Client: The target is glutamate-ammonia-ligase adenylyltransferase from Gammaproteobacteria, perhaps only one domain of it. The binder is an 86-residue minibinder. Here are both.
Target sequence: MATLRQSKKLDNFTRRYLYGLAILATAGVIWWLSTLDFRVGELNNLLAEDPQLAAYPYTFRVISLENGVARMSSPRSARMSAIRGLRVMFPALVDASVDSEQMTAAQKELARLQFHAAQLISEQDDVKRVLWELDTRWLGSHGIYIQ
Starting binder: DESRYFNYSPYPMIEISEETAEKLLAKAEENPELLEEFAKKFGFEDEFLNGNLSFVEIDGEPYVLAKFEDEDGDPFYSIIPADELN

Structure prediction before any mutation:
Amino acid sequence: MATLRQSKKLDNFTRRYLYGLAILATAGVIWWLSTLDFRVGELNNLLAEDPQLAAYPYTFRVISLENGVARMSSPRSARMSAIRGLRVMFPALVDASVDSEQMTAAQKELARLQFHAAQLISEQDDVKRVLWELDTRWLGSHGIYIQ
Amino acid sequence: DESRYFNYSPYPMIEISEETAEKLLAKAEENPELLEEFAKKFGFEDEFLNGNLSFVEIDGEPYVLAKFEDEDGDPFYSIIPADELN
């Protein structure tokens, strides 16, 4: 019998409570959307739509765009041997020597695609320059650890 | 506009074997002024000061040969076309 007297209050209180939750959820979604960087997503869509980059085993990405400076991920740097990473990307290169035609061609293709990715991003009106950052997460996921 | 922005992967840098690097170094040319100019332009000042840059020729074309160390402390070598200075 006590439950009948509380049910109408719970129904009215529950309605107001649910409206309050809906308002808070809506505000939370609006706040979350205001923190998204849609421009970085658009730049990464440009890279993903390019047929040459889409076919390459490493995915070049824009990490951030701030004040016209696009930071992009790279699987190599000048002071790091690229050979181990290339063998991960292309298992057919596992037995290829550093000086082989296929390894040399793979190094040239990596450099060409990296330049191509930077060129695509630097052509955008809101991009003034591209800076590369070594992708230590990708390297580490394949057992390549940079000190 | 031909803007090129690269921090860690100068195009076109190509790694070569130690055997090939040793053969090239045996015929290396002395040109410290050109090497210093190259090092400043491409950010290899430390390698220049440590004597790890050399001016070499491959099939009549000028290159800079650079020596680096990998994560295990073993040397590895790369060549960069020297005509990037012109």
What does the site look like?

Consultant: It mixes surfaces. A target loop runs from Arg76 to Ser81, beside strand residues such as Trp132 and Glu133 and helix residues such as Gln107, Ala111 and Gln114. Arg79 and Arg84 bring positive charge, Asp99 negative. The structures and the binding outcomes are all computed, not measured, and may be mistaken.

Client: The starting design is the first incumbent, then. Could Y11F, M13E and E71I, all in binder loops, boost its affinity for the target?

Consultant: No, predicted binding stays level, so the incumbent remains and the next variant starts from it again. Tyr11 packs on the target's Ala111; Phe11 also reaches Phe115. Glu13 keeps a backbone hydrogen bond to Arg76 but loses Met13's packing on Ala78. Ile71 gives up Glu71's salt bridge with Arg84 and packs on Arg79, Met80 and Ile146 instead. These gains and losses may simply offset each other.

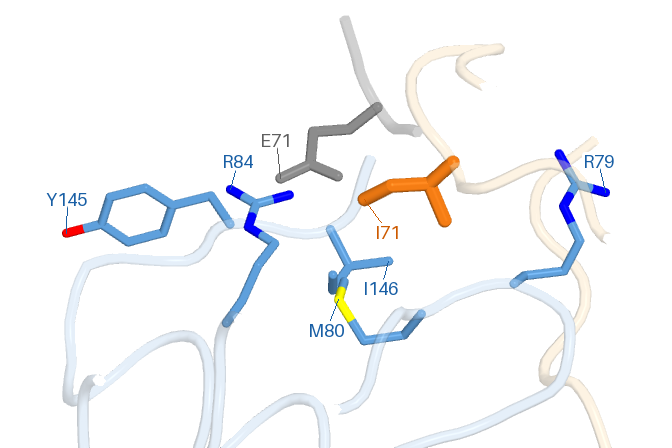
Close-up of E71I near target residues Arg79, Met80, Arg84, Tyr145 and Ile146, with the old side chain gray, the new one orange and the target's residues blue. Here and below, any dashes link polar atoms that lie close in one sampled model; a bond that most other predictions lack is treated as absent in the text.

Client: Where does the variant with R4K, I14L and F76W stand relative to the incumbent?

Consultant: Level with it, by prediction; the incumbent stays. In strand 3, Trp76 packs on the target's Arg79, Met80 and Ser81 just as Phe76 does, plausibly because one large aromatic stands in for another. Loop residue Leu14 keeps Ile14's contact with Gln107 but trades Lys108 for Thr104. Position 4 has no steady target contact either way.

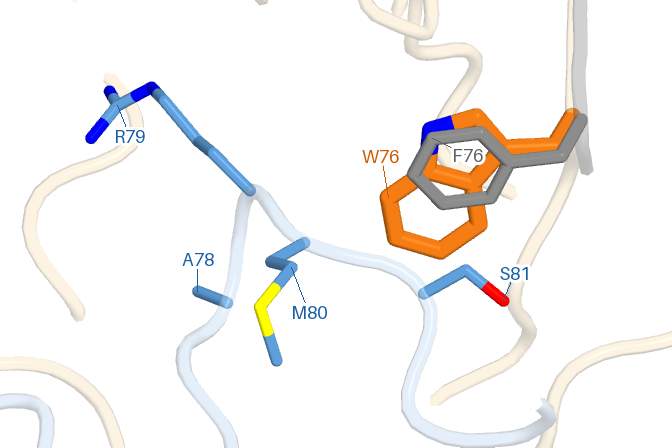
Close-up of F76W with target residues Ala78, Arg79, Met80 and Ser81.

Client: Is the variant with Y5F, K23A and P32K worth pursuing for binding?

Consultant: Not for binding; it is predicted to be unchanged. Tyr5, in the N-terminal loop, only grazes the target's Trp132, while Phe5 packs on Arg71 and Glu133. Positions 23 and 32 are helical and have no steady target contact before or after. The pose also shifts, costing Met13's packing on Ala78 and Gly43's backbone hydrogen bond to Arg79, which may cancel what Phe5 adds.

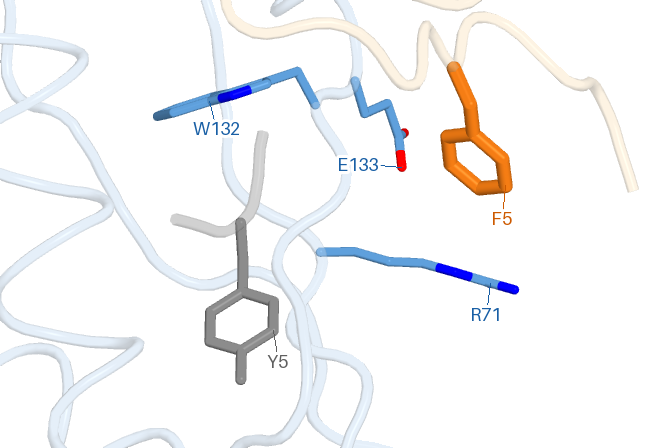
Close-up of Y5F, the old binder laid onto the new pose, with target residues Arg71, Trp132 and Glu133.

Client: Quick question: do M13W, E15K and E71R make the binder bind better?

Consultant: No, the variant is predicted to bind far worse than the incumbent. Trp13 loses both the backbone hydrogen bond to the target's Arg76 and the packing on Ala78. Lys15 keeps its backbone bond to Gln107 but drops Glu15's hydrogen bond to Ser81. Arg71 loses the salt bridge with Arg84, as expected when a positive charge replaces a negative one opposite an arginine. The shares of blame can't be separated.

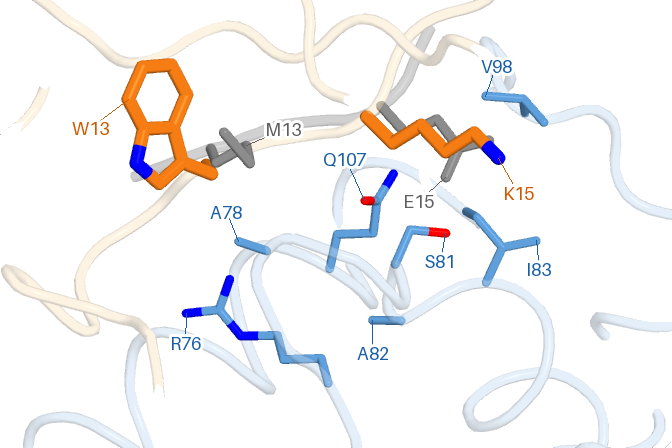
Close-up of E15K and M13W with target residues Arg76, Ala78, Ser81, Ala82, Ile83, Val98 and Gln107.

Client: Would a variant with F44W, F68D and F76A outcompete the incumbent?

Consultant: No, it would plausibly lose, and the predicted gap is large. All three phenylalanines pack on the target's Arg79: Phe44 from helix 3, Phe68 from strand 2 and Phe76 from strand 3. Trp44 and Ala76 have no steady contact, and Asp68 merely grazes Ala78 and Arg79. The likely reason is the loss of greasy, aromatic surface over this loop.

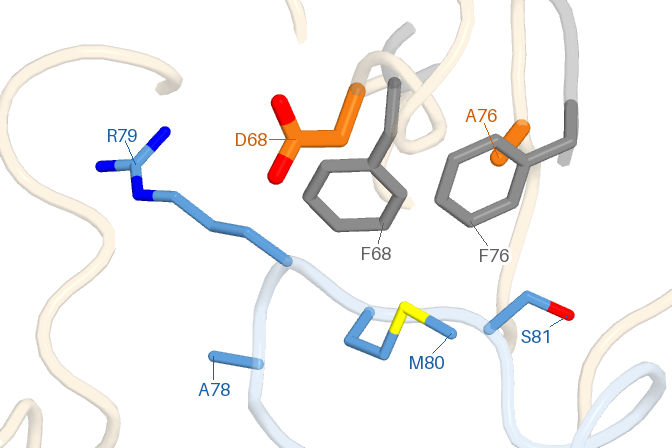
Close-up of F76A and F68D with target residues Ala78, Arg79, Met80 and Ser81.

Client: How does the variant with R4M, E15W and G43W stack up against the incumbent?

Consultant: Behind it, by prediction. Yet Met4 gains packing and a backbone hydrogen bond at the target's Leu134, and Trp15 packs more widely, adding Arg76, Met80 and Ala82. Trp43 keeps Gly43's backbone bond to Arg79. The visible loss is Glu15's hydrogen bond to Ser81, which indole may not replace; otherwise the contacts don't explain the result.

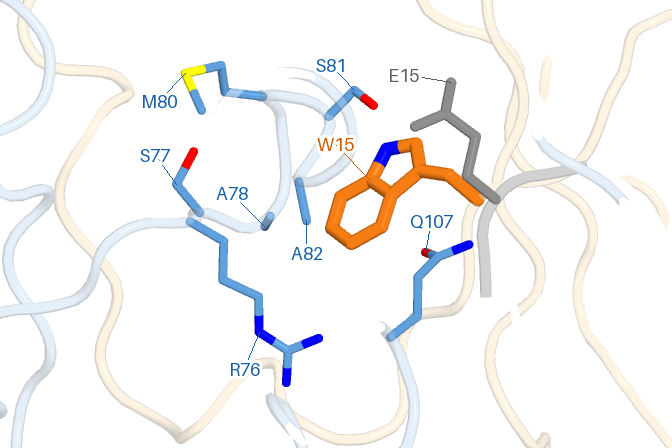
Close-up of E15W with target residues Arg76, Ser77, Ala78, Met80, Ser81, Ala82 and Gln107.

Client: Could Y11F, E15Q and E71D strengthen the binder's hold on the target?

Consultant: No, predicted binding stays level with the incumbent. Gln15 keeps the hydrogen bond to the target's Ser81, the packing on Ile83 and the backbone bond to Gln107, probably because it matches glutamate in size and remains polar. Phe11 only grazes the site here, and Asp71 loses the salt bridge with Arg84, without a predicted net cost.

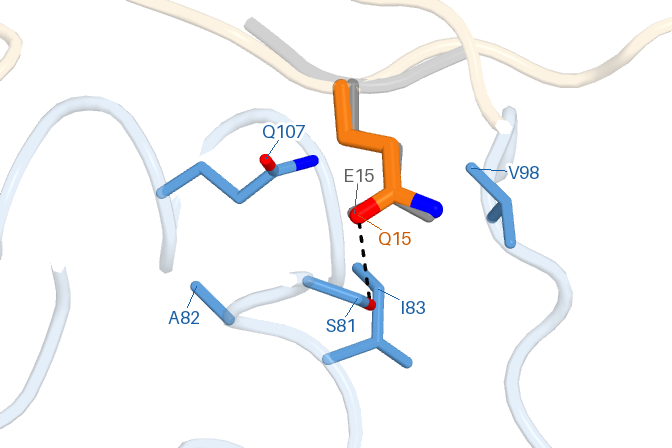
Close-up of E15Q with target residues Ser81, Ala82, Ile83, Val98 and Gln107.

Client: Please tell me where the S9T, F68L and F76S variant stands relative to the incumbent.

Consultant: Behind it, by prediction. Thr9, like the loop residue Ser9, makes only glancing contact, now with the target's Arg76, Gln114 and Trp132. Leu68 loses Phe68's packing on Arg79, and Ser76 loses all steady contact. Smaller side chains probably leave the Arg79 region poorly covered, though the two strand replacements can't be told apart.

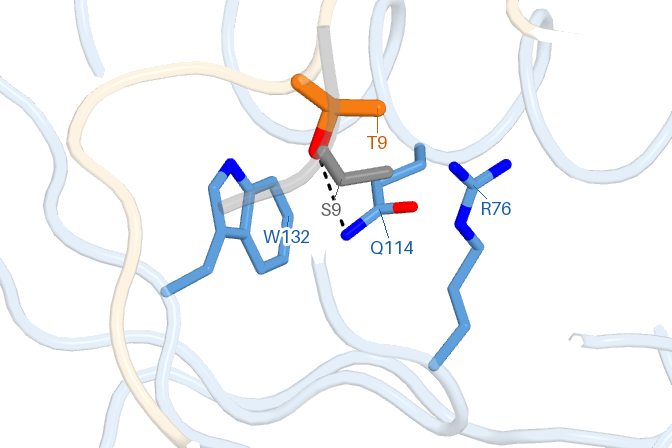
Close-up of S9T, the old binder laid onto the new pose, with target residues Arg76, Gln114 and Trp132.

Client: Is the variant with E47M, F68Q and F76H worth pursuing?

Consultant: No, it is predicted to bind worse than the incumbent. Met47, in helix 3, cannot keep Glu47's salt bridge with the target's Arg79, since it carries no charge. Gln68 barely meets Ala78, and His76 has no steady contact. Tyr5 and Phe6 gain packing on Arg71 and Ser77, evidently not enough to compensate.

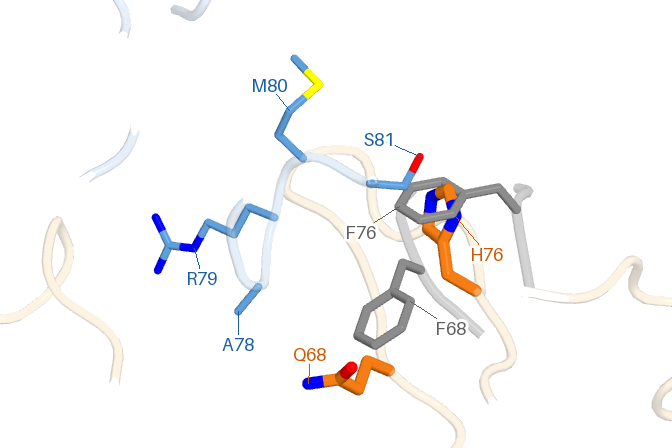
Close-up of F76H and F68Q with target residues Ala78, Arg79, Met80 and Ser81.

Client: Quick one: do F6L, E47D and E69R improve binding?

Consultant: No, binding is predicted to stay about the same. Asp47 preserves the salt bridge with the target's Arg79, as its retained negative charge would suggest. In the N-terminal loop, Leu6 packs on Glu133 where Phe6 packs on Trp132. Arg69, in strand 2, grazes Arg79 just as Glu69 does.

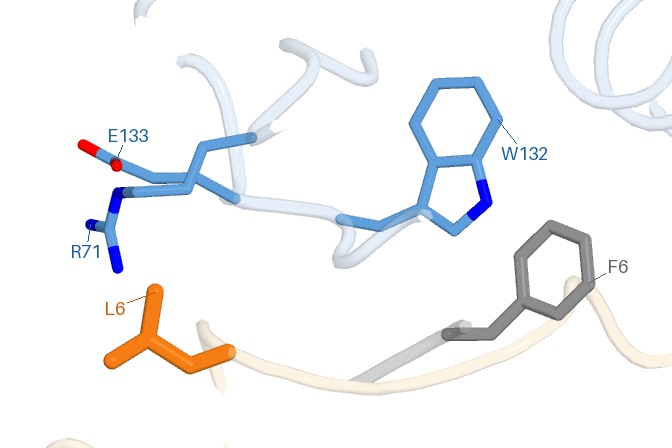
Close-up of F6L, the old binder laid onto the new pose, with target residues Arg71, Trp132 and Glu133.

Client: Would a variant carrying Y11R, E15S and F68M outcompete the incumbent?

Consultant: Plausibly not; the prediction puts it behind. Ser15 keeps the hydrogen bond to the target's Ser81 but no longer packs on that residue. Arg11 loses Tyr11's packing on Ala111, and Met68 loses Phe68's on Arg79. Phe44, itself unedited, also comes away from Arg79. Weaker packing around that arginine is a reasonable inference, but no single replacement can be blamed.

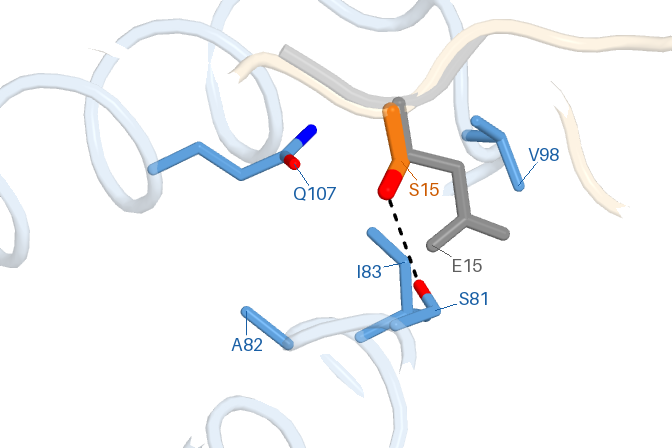
Close-up of E15S with target residues Ser81, Ala82, Ile83, Val98 and Gln107.

Client: How does the Y5W, Y11F and E15A variant compare with the incumbent?

Consultant: It is predicted to be worse. Ala15 has no polar side chain, so the hydrogen bond to the target's Ser81 goes, while packing on Ile83 and the backbone bond to Gln107 remain. Trp5 gains packing on Glu133, and Phe11 only touches Arg76 lightly. Gly43 and Phe44 also lose their contacts with Arg79, so the cause stays shared.

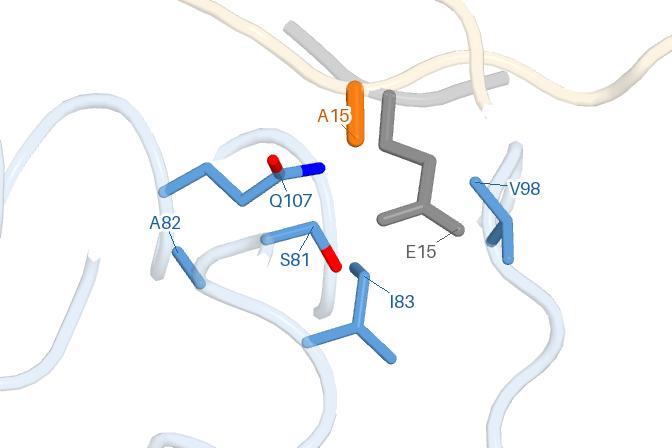
Close-up of E15A with target residues Ser81, Ala82, Ile83, Val98 and Gln107.

Client: Could Y11R, E15Y and E71M raise affinity?

Consultant: No, they likely reduce it, by prediction. Tyr15 packs on the target's Ser81, Ala82, Ile83 and Gln107, but the hydrogen bond to Ser81 is gone. Met71 swaps the salt bridge with Arg84 for packing on Arg79 and Ile146, and Arg11 barely makes contact. The pose shifts, and Met13 and Phe44 leave Ala78. Added bulk at position 15 apparently doesn't make up for these losses.

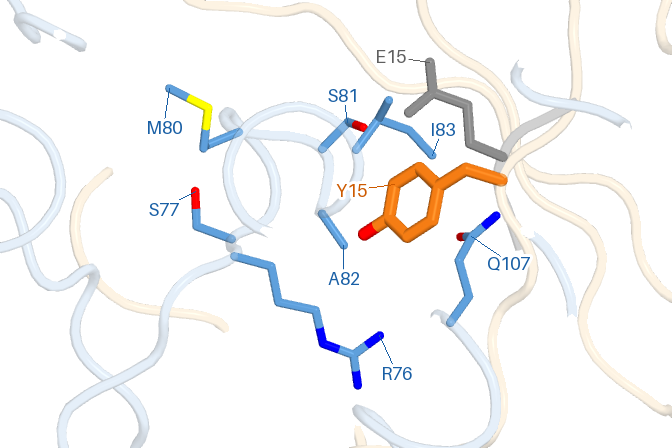
Close-up of E15Y with target residues Arg76, Ser77, Met80, Ser81, Ala82, Ile83 and Gln107.

Client: And where does the variant with R4T, S17K and F44W stand?

Consultant: Behind the incumbent, by prediction. Ser17, in a loop, hydrogen-bonds to the target's Asp99 through both backbone and side chain. Lys17 packs on Asp99 but keeps neither bond, so opposite charge alone doesn't appear to compensate. Trp44 holds on to Ala78 but not Arg79, and Thr4 makes only faint contacts. The replacements share the result.

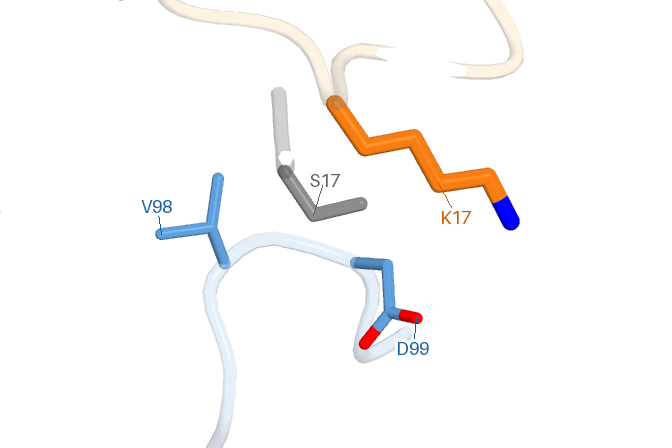
Close-up of S17K with target residues Val98 and Asp99.

Client: Is the variant with R4Y, Y8A and Y11R worth taking up?

Consultant: Not for binding; it is predicted to match the incumbent. Ala8 loses Tyr8's packing on the target's Ser77, and Arg11 loses Tyr11's on Ala111. Tyr4 just brushes Trp132. These loop contacts may contribute little in this context, since losing them has no clear predicted cost.

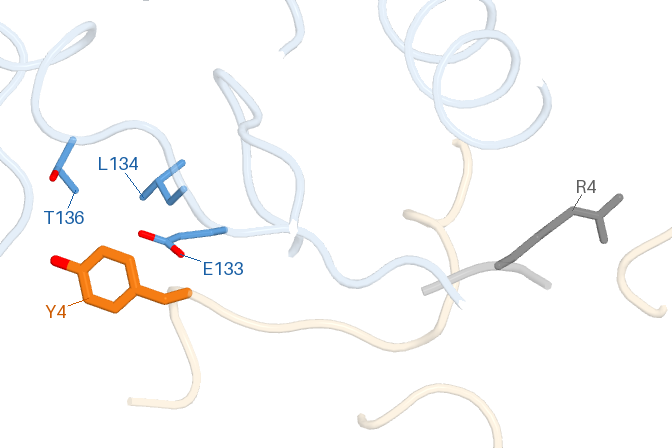
Close-up of R4Y, the old binder laid onto the new pose, with target residues Glu133, Leu134 and Thr136.

Client: Quick question: do Y8F, F44L and E71D help the binder?

Consultant: No, predicted binding stays about the same. Phe8 leaves the target's Ser77 and only skims Trp132, while Leu44 loses Phe44's steady packing on Ala78 and Arg79. Asp71 trades the salt bridge with Arg84 for a side-chain hydrogen bond to the backbone of Gln147. Phe6 gains Ser77 as the pose shifts, which may help balance the losses.

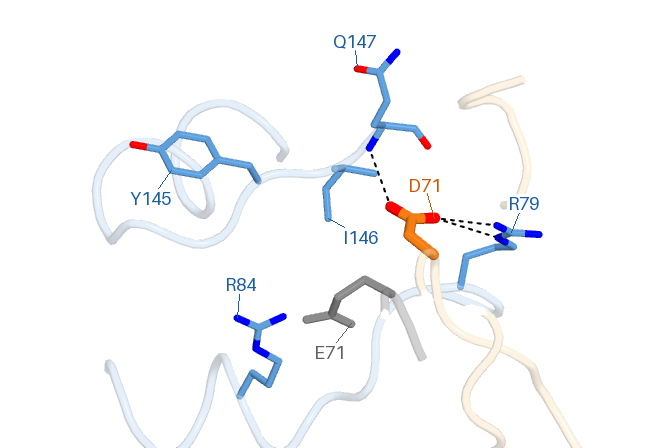
Close-up of E71D with target residues Arg79, Arg84, Tyr145, Ile146 and Gln147.

Client: Would a variant with S9F, F44L and L49E outcompete the incumbent?

Consultant: Yes, plausibly: it is predicted to bind better and becomes the new incumbent, so all three replacements carry forward. Ser9 barely meets the target's Gln114, whereas Phe9 packs on Arg76, Ser77, Ala78, Gln114 and Trp132. Tyr11 gains packing on Gln114 and Trp132 and a hydrogen bond to Trp132. Leu44 only grazes Arg79, and position 49 has no steady contact. Phe9's large aromatic surface is the likeliest source of the gain, though it isn't tested alone.

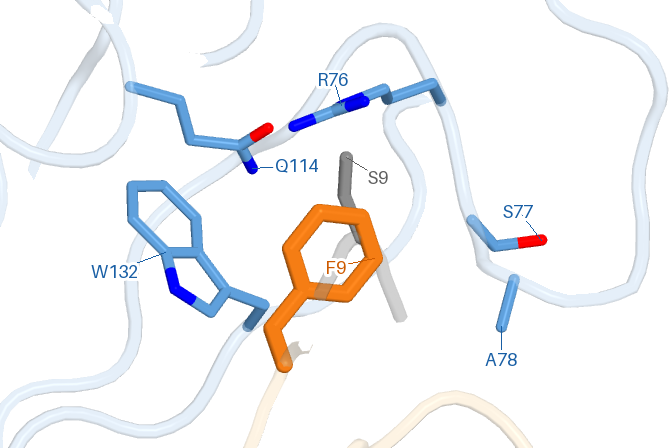
Close-up of S9F, the old binder laid onto the new pose, with target residues Arg76, Ser77, Ala78, Gln114 and Trp132.

Client: How does adding F6E, N7G and P12E to that new incumbent stack up?

Consultant: Ahead of it, by prediction, so these replacements are carried forward too. The contacts don't explain why. Phe6 packs on the target's Trp132 and Glu133 and shares a backbone hydrogen bond with Trp132; Glu6 has only a backbone bond to Arg129. Gly7 loses Asn7's packing on Leu131, Glu12 has no steady contact, and Phe76 slips off Arg79.

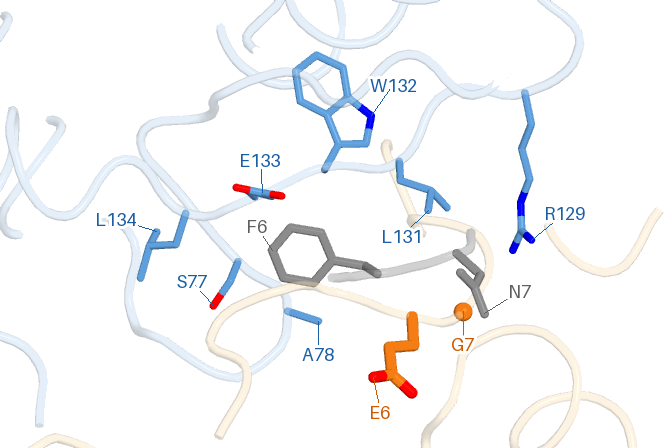
Close-up of F6E and N7G with target residues Ser77, Ala78, Arg129, Leu131, Trp132, Glu133 and Leu134.

Client: Which design is best overall?

Consultant: This one, with S9F, F44L, L49E, F6E, N7G and P12E. It is predicted to bind far better than the starting design.
Best design: DESRYEGYFPYEMIEISEETAEKLLAKAEENPELLEEFAKKFGLEDEFENGNLSFVEIDGEPYVLAKFEDEDGDPFYSIIPADELN

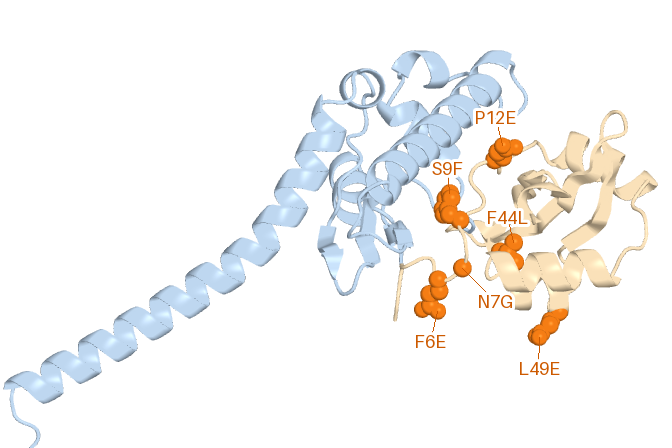
The whole final complex, target pale blue and binder pale orange, with side chains that differ from the start as orange spheres.

Client: So what does this target want from a binder?

Consultant: The predictions favor a broad aromatic at position 9, set among the target's Arg76, Ser77, Gln114 and Trp132, with Tyr11 beside it. Position 11 tolerates Phe or Arg in some level variants, so its identity looks less strict.

At position 15, they favor a polar side chain of glutamate's size that hydrogen-bonds to Ser81. Gln fits a level variant; Lys, Trp, Tyr, Ser and Ala all appear in losing ones, always with other replacements. Ser17 is best kept for Asp99, though S17K is also tested only in company.

Around Arg79, keep Phe68 and a large aromatic at 76, where Trp also holds level. Small or polar replacements there coincide with losses, but always alongside changes at 68. An acid at 47 suits Arg79's charge. Position 44 can be Leu, while Trp appears only in losing variants.

Position 71 is flexible: Asp and Ile hold level, but avoid Arg facing Arg84. At 13, Glu is tolerated and Trp looks risky. The gain from the replacements at 6, 7 and 12 is worth keeping as a set, with its cause left open.